Reworking a helical minibinder against a staphylococcal protein

A methionine at the very start of the target chain was the odd one out in this site, where the other residues sat in helices. The target was a Staphylococcus protein, possibly a single domain of it, and the binder was a 64-residue, three-helix miniprotein. Nothing here was made or tested, so all structures and effects on binding are predictions.

Target: MKQLKRYIERVLRTMYSHQLSACLVALKGKMHDIDATIRYLQHKKTQLQLLIDRQTIALENKYIDLLDEQHVQCPEKINGREITKMKRDLNEIEYEYAHLERLLNQLNNERNYTQQECDLLLTLRLAY

Starting binder: SPEDERDVHDVVMLMAIFLPEEDRGEFRRQAYAIVAANPGDEPRIARQLLQLWAAFQAEARRRQ

Structure prediction before any mutation:
Amino acid sequence: MKQLKRYIERVLRTMYSHQLSACLVALKGKMHDIDATIRYLQHKKTQLQLLIDRQTIALENKYIDLLDEQHVQCPEKINGREITKMKRDLNEIEYEYAHLERLLNQLNNERNYTQQECDLLLTLRLAY
Amino acid sequence: SPEDERDVHDVVMLMAIFLPEEDRGEFRRQAYAIVAANPGDEPRIARQLLQLWAAFQAEARRRQ
């Protein structure tokens, strides 16, 4: 297989040597755009984490207030319109955070694949 | 072998980057010239080319 790989690389280099630099520029531009999107989504993820942290503390404090107000010792027995709303709001933010995590994983995979393409083109150019 | 699988992957990626549909005929002609240039190894090299071509067509479909 390695001998056949060398022959095919020579064929592709012969047929497309004039396009190598343009292809490299395009792939590097693609990685640059992916990196910019990753930085943007990482920033949004940090903002969501701060909001999750604040809403978690607010929910905990509300439980403490209601335990005292309702004279109960068991947090799972606390009910109320406000607690239900706070839980729903926190779940929505956590769902959005999980969605950003999935998008970031997809973008990192695409970046790695694009980097592999760049590395192969650089190897092909240097062998010329 | 793992080395052969990596070599197939690398070549298939290069073919997918460069080889448009209109050039596949010319590429196949040059690849068969490689078979003819290796007397005594023609069946082995022809089998390797068929394997490689099948993998390339699968990758080209994936990229569409």

Each round was compared with the parent, the best design up to that point. Swaps always refer to binder residues.

1. Phe18Gln and Leu19Asn came first. Phe18, on helix 1, lay against target Tyr16, Leu20, Cys23 and Leu121, while Leu19, in the following loop, only grazed Tyr16. Predicted affinity fell sharply. No reliable pose emerged, perhaps because small amides were poor cover for such a greasy patch.

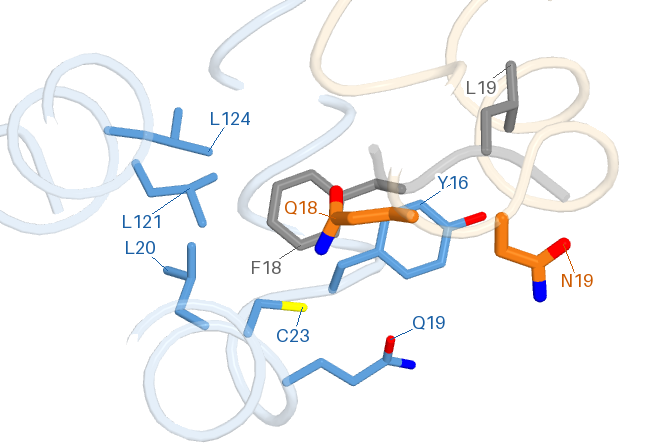
Phe18Gln and Leu19Asn overlaid on the parent's pose near target Tyr16, Leu20 and Leu121, with old side chains gray, new ones orange and target residues blue. These views use one predicted model apiece and draw its polar contacts as dashes; the text follows the consensus of the predictions, so the two can differ.

2. Val8Tyr, His9Tyr and Pro20Val were combined. Val8 touched target Met1, His9 brushed Gln116, and the loop residue Pro20 rested on Tyr16. The variant was far less likely to bind, by the model. It could not be placed with confidence, leaving both added bulk and a looser loop as suspects.

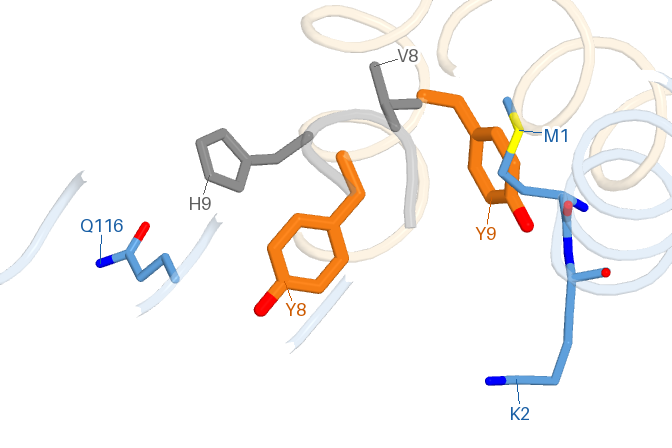
Val8Tyr and His9Tyr overlaid on the parent's pose, with target Met1, Lys2 and Gln116.

3. Asp4Leu and Leu49Lys altered helices 1 and 3, where the old residues met target Met1 and Leu4, respectively. Predicted affinity dropped steeply. There was no trustworthy pose, though a charge beside a leucine was one plausible cost.

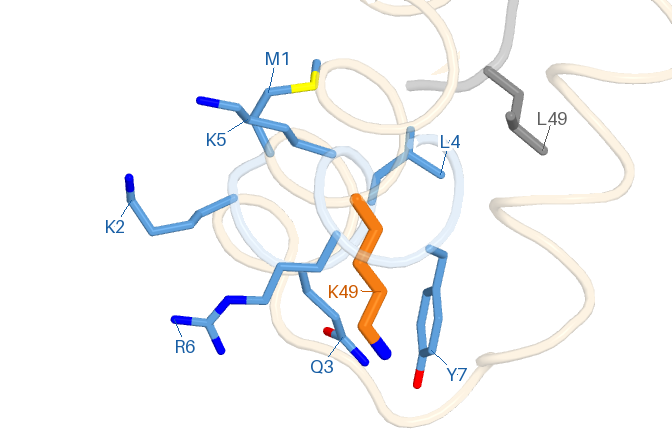
Leu49Lys overlaid on the parent's pose, beside target Met1 through Tyr7.

4. Leu14Val, Phe27Glu and Arg63Lys touched all three helices. Leu14 contacted target Glu9 and Leu120, Phe27 covered target Ile8, Val11 and Leu12, and Arg63 hydrogen-bonded to Tyr113 and paired with Glu117. By the model, binding became less likely. The pose was uncertain, and lost hydrophobic surface was only a guess at the cause.

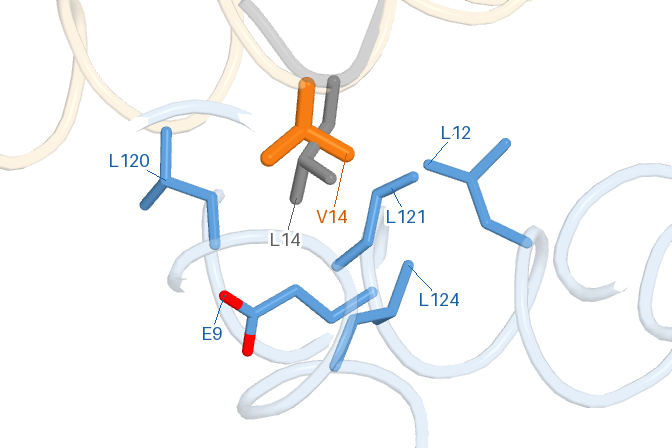
Leu14Val among target Glu9, Leu12, Leu120 and Leu124.

5. Glu26Asn came with Gln48Lys. Glu26, on helix 2, skimmed target Met15, and Gln48, on helix 3, leaned on Met1. Predicted affinity fell. No dependable pose resulted, and those modest original contacts did not explain why.

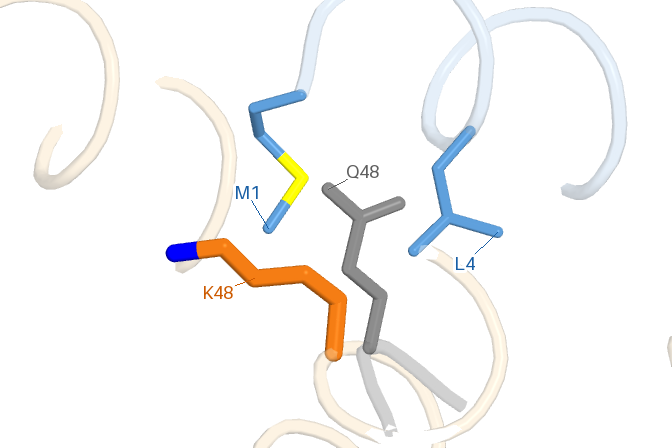
Gln48Lys near target Met1 and Leu4.

6. Ile17His, Gln48Tyr and Arg63Trp all introduced rings. Ile17, on helix 1, sat against target Glu117 and Leu121, Gln48 against Met1, and Arg63 against Tyr113 and Glu117. This design was much less likely to bind, by the model. It found no convincing placement; tryptophan could not have kept the salt bridge, but any of the swaps may have contributed.

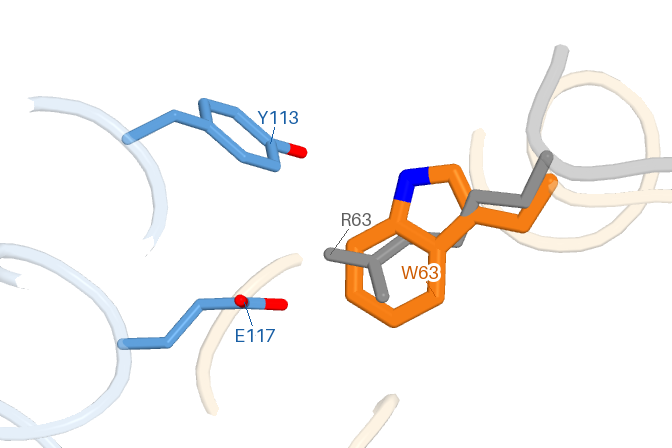
Arg63Trp overlaid on the parent's pose, with target Tyr113 and Glu117.

7. Val8Ile and Gln30Lys changed residues touching target Met1 and target Val11, respectively. Predicted affinity rose, and the pair became the parent. Binder Ile8 stayed on Met1, while binder Lys30, on helix 2, reached both target Val11 and Met15. The extra methyl and lysine's long hydrocarbon stem may each have improved packing.

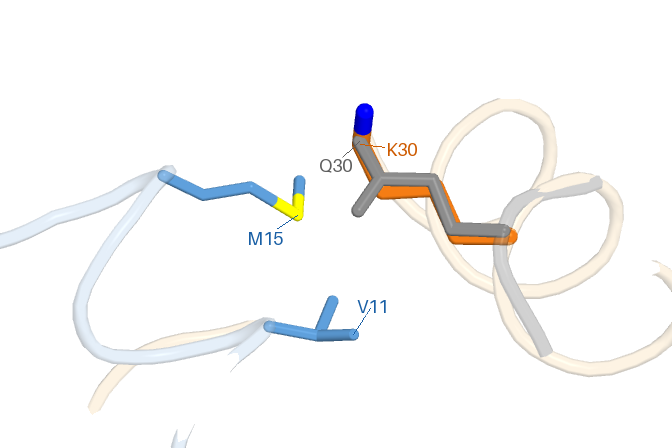
Gln30Lys beside target Val11 and Met15.

8. Leu14Gln, Glu26Ala and Arg44Glu followed. Leu14 contacted target Glu9 and Leu120, Glu26 lay on target Met15, and Arg44 had no stable partner on the target. The variant was less likely to bind, by the model. In a shifted pose, Gln14 hydrogen-bonded to Glu9 and the backbone of Leu120, while Ala26 lost contact and Glu44 made none. The new bonds may not have repaid the cost of putting an amide among leucines.

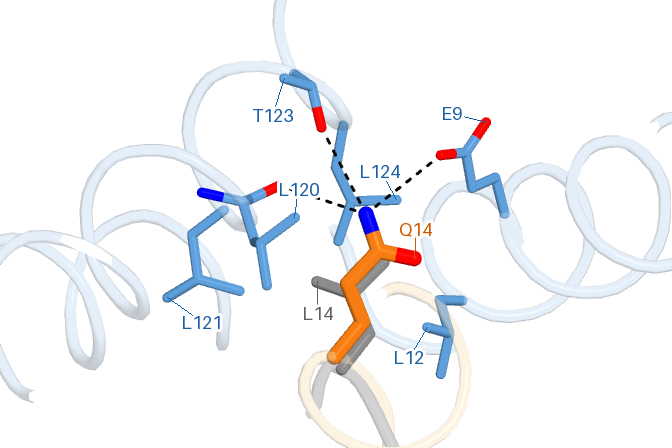
Leu14Gln with target Glu9, Leu12, Leu120 and Leu124.

9. Asp4Pro and Phe27Asp replaced a contact with target Met1 and the ring covering target Ile8, Val11 and Leu12. Predicted affinity fell a long way. The complex was too uncertain to read, but an acid facing that nonpolar patch was a plausible problem, as was proline's effect on helix 1.

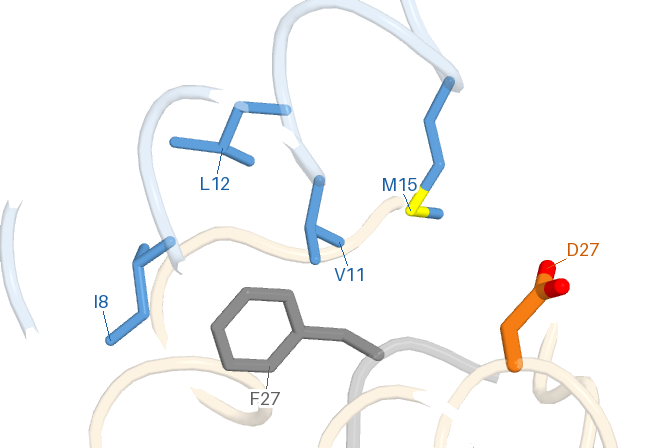
Phe27Asp overlaid on the parent's pose, facing target Ile8, Val11, Leu12 and Met15.

10. Ile17Lys was tried alone, at the position touching target Glu117 and Leu121. Predicted affinity went down. Lys17 formed a salt bridge with Glu117 and still touched Leu121, but binder Arg63 lost its own bridge to Glu117, and Met13 left Tyr113. The lysine seemingly just displaced an existing ion pair, while giving up isoleucine's compact nonpolar shape.

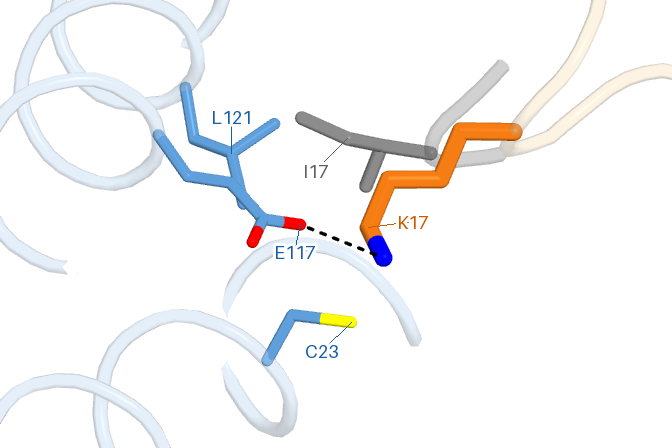
Ile17Lys with target Cys23, Glu117 and Leu121.

11. Ile17Ala and Leu49Val shortened side chains that met target Glu117 and Leu121, and target Leu4, respectively. By the model, binding was far less likely. No credible pose remained, possibly because trimming both left gaps in the packing.

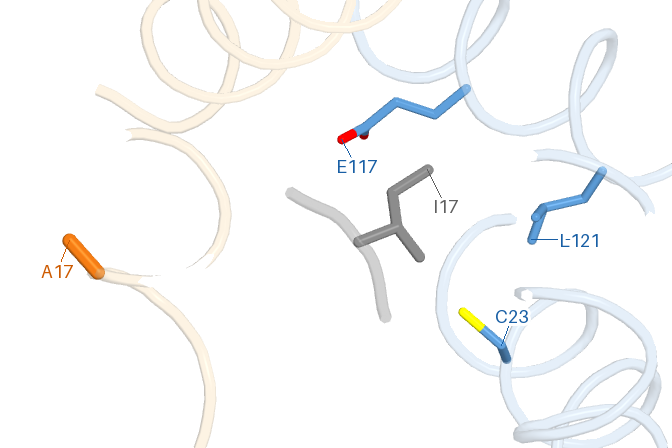
Ile17Ala overlaid on the parent's pose, near target Cys23, Glu117 and Leu121.

12. Asp10Glu lengthened a helix 1 acid that paired with target Lys5 and touched Leu120. Predicted affinity rose, and this became the parent. Glu10 kept both interactions and also lay along Lys5. The binder shifted, with Asp7 gaining a hydrogen bond to the backbone of target Lys2 and Leu14 reaching Leu12, while Pro20 and Asp23 lost their hold on Tyr16. The extra methylene probably let the salt bridge persist as helix 1 reseated.

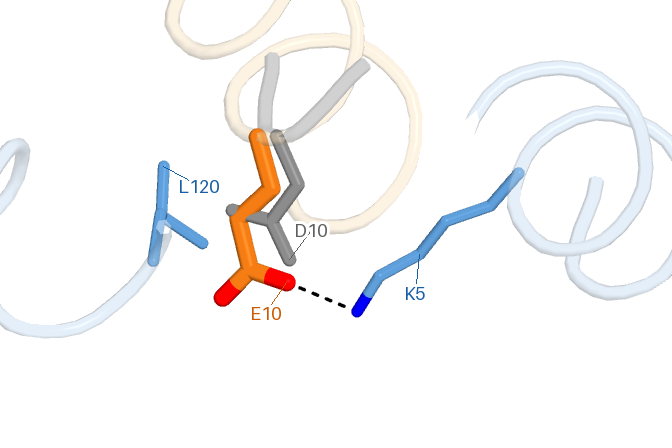
Asp10Glu with target Lys5 and Leu120.

13. Phe18Leu, Glu42Val and Leu49Glu went in together. Phe18 now spanned target Leu12, Tyr16, Leu20, Cys23 and Leu121. On helix 3, Glu42 hydrogen-bonded to the backbone of Met1 and Leu4, and Leu49 touched target Ile8. Predicted affinity plunged. The pose moved, Leu18 retained only Leu12 and Tyr16, Val42 touched Met1 without the hydrogen bonds, and Glu49 hardly reached the target. Any of these losses could have mattered.

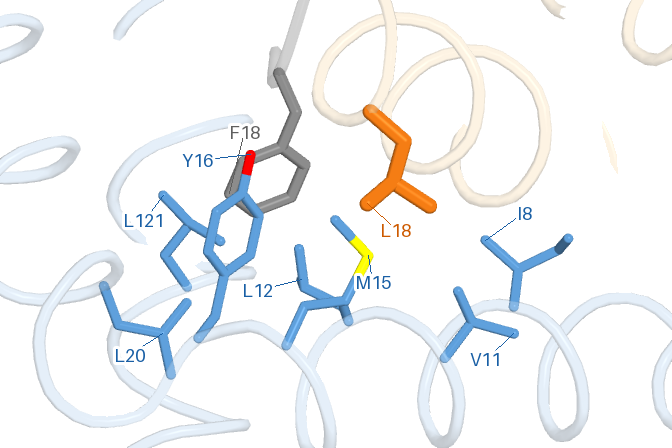
Phe18Leu near target Leu12, Tyr16, Leu20 and Leu121.

14. Val11Tyr enlarged a helix 1 residue nestled against target Leu4, Lys5 and Ile8. This swap alone made the design far less likely to bind, by the model. Tyr11 kept Lys5 and Ile8 but lost Leu4, and binder Asp4 and Asp7 came away from Met1, with the bond to Lys2 also gone. The ring was probably too big, prying the start of the helix off the target.

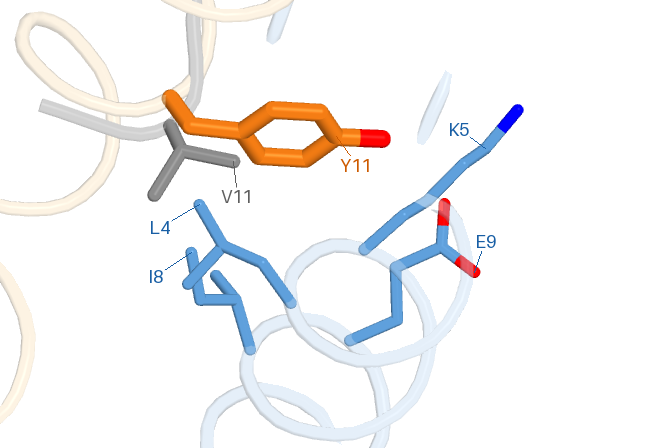
Val11Tyr among target Leu4, Lys5, Ile8 and Glu9.

15. Met13Ile came with Trp53His and Phe56Ile on helix 3. Met13 contacted target Tyr113, Gln116, Glu117 and Leu120, Trp53 covered target Leu12, Met15 and Tyr16, and Phe56 had no lasting contact. Predicted affinity climbed, and all three were carried forward. Ile13 kept the same partners, His53 touched only Tyr16, and Ile56 stayed clear. Binder Leu14, Met15 and Phe18 gained target Leu121, Leu12 and Leu124, respectively. Smaller side chains may have let helix 1 settle closer, though no single swap could be credited.

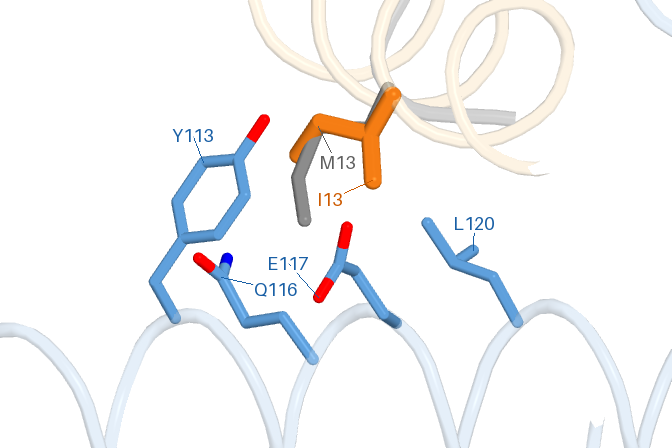
Met13Ile against target Tyr113, Gln116, Glu117 and Leu120.

16. Gln48Glu, Ala54Gly and Glu59Arg changed helix 3 positions that had no persistent target contact in this parent. Predicted affinity held about level, and the parent stayed. The new residues also remained off the interface, which probably explained the tolerance, although binder Ile17 picked up target Cys23.

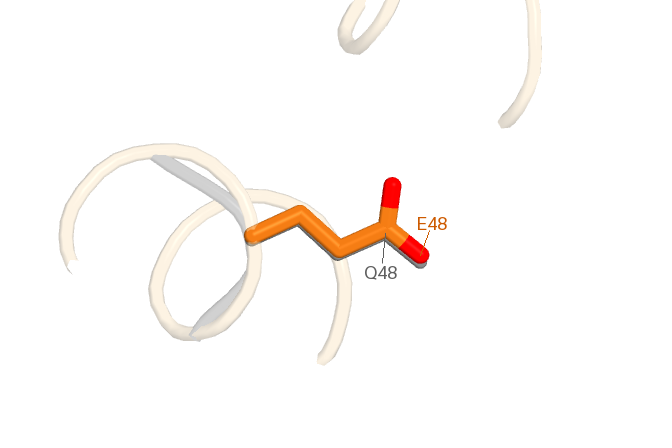
Gln48Glu, with no target residue near enough to draw.

17. Ile13Phe put a ring where isoleucine touched target Tyr113, Gln116, Glu117 and Leu120. The design was less likely to bind, by the model. Phe13 held only Tyr113, and a new hydrogen bond from binder His9 to Gln116 did not compensate. The rigid ring apparently could not fit where methionine and isoleucine had.

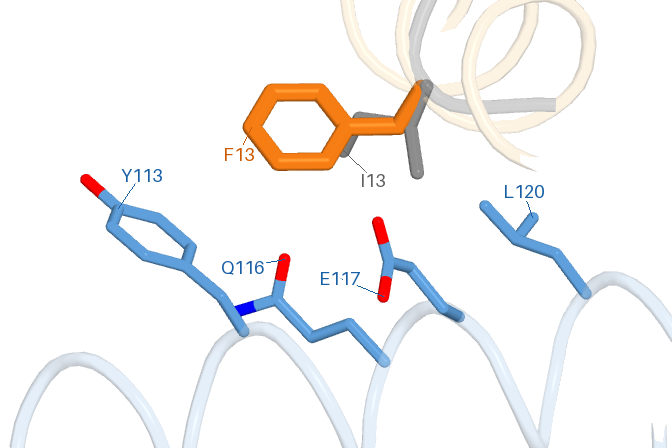
Ile13Phe with target Tyr113, Gln116, Glu117 and Leu120.

18. Gly25Pro on helix 2 and Ala54Gly on helix 3 replaced residues with no regular target contact. Predicted affinity was essentially unchanged, so neither was kept. Both remained away from the target, presumably limiting their effect, and Ile17 again gained Cys23.

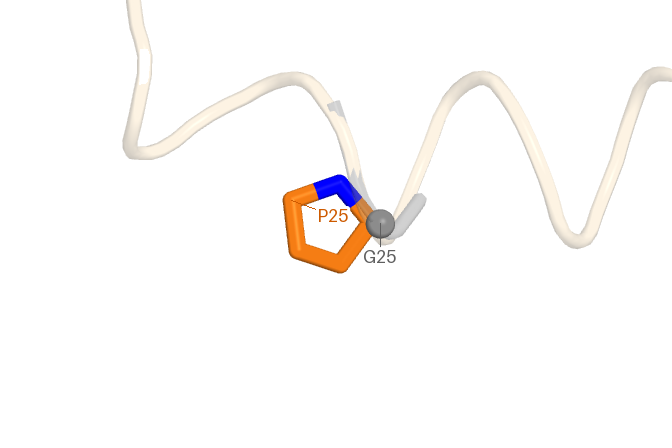
Gly25Pro, with no target residue close enough to show.

The best design was the one from round 15, carrying Val8Ile, Asp10Glu, Met13Ile, Gln30Lys, Trp53His and Phe56Ile. Its predicted affinity was far above that of the start, and its interface was modelled with confidence.

Final binder: SPEDERDIHEVVILMAIFLPEEDRGEFRRKAYAIVAANPGDEPRIARQLLQLHAAIQAEARRRQ

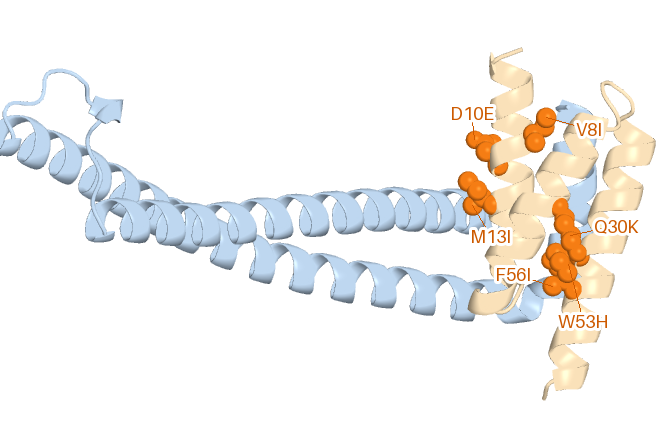
The final complex, with the target pale blue, the binder pale orange and side chains that differ from the start as orange spheres.

Overall, the predictions favored a closely fitted, largely nonpolar face on binder helix 1. Single swaps supported a small Val11 against target Lys5 and Ile8, an aliphatic residue at 13 beside Tyr113 and Leu120, isoleucine over lysine at 17, and glutamate over aspartate at 10 for pairing with Lys5. Leu14 and Phe18 covered the target's leucine-rich patch, while binder Glu42 bonded to the backbone of Met1 and Leu4, though these were only changed in combinations.

The things to avoid, by the model, were aromatic bulk at binder positions 11 and 13 and, less certainly, polar or shorter replacements for the hydrophobic contacts. A new salt bridge or hydrogen bond was no guarantee of higher predicted affinity when nonpolar packing was traded for it.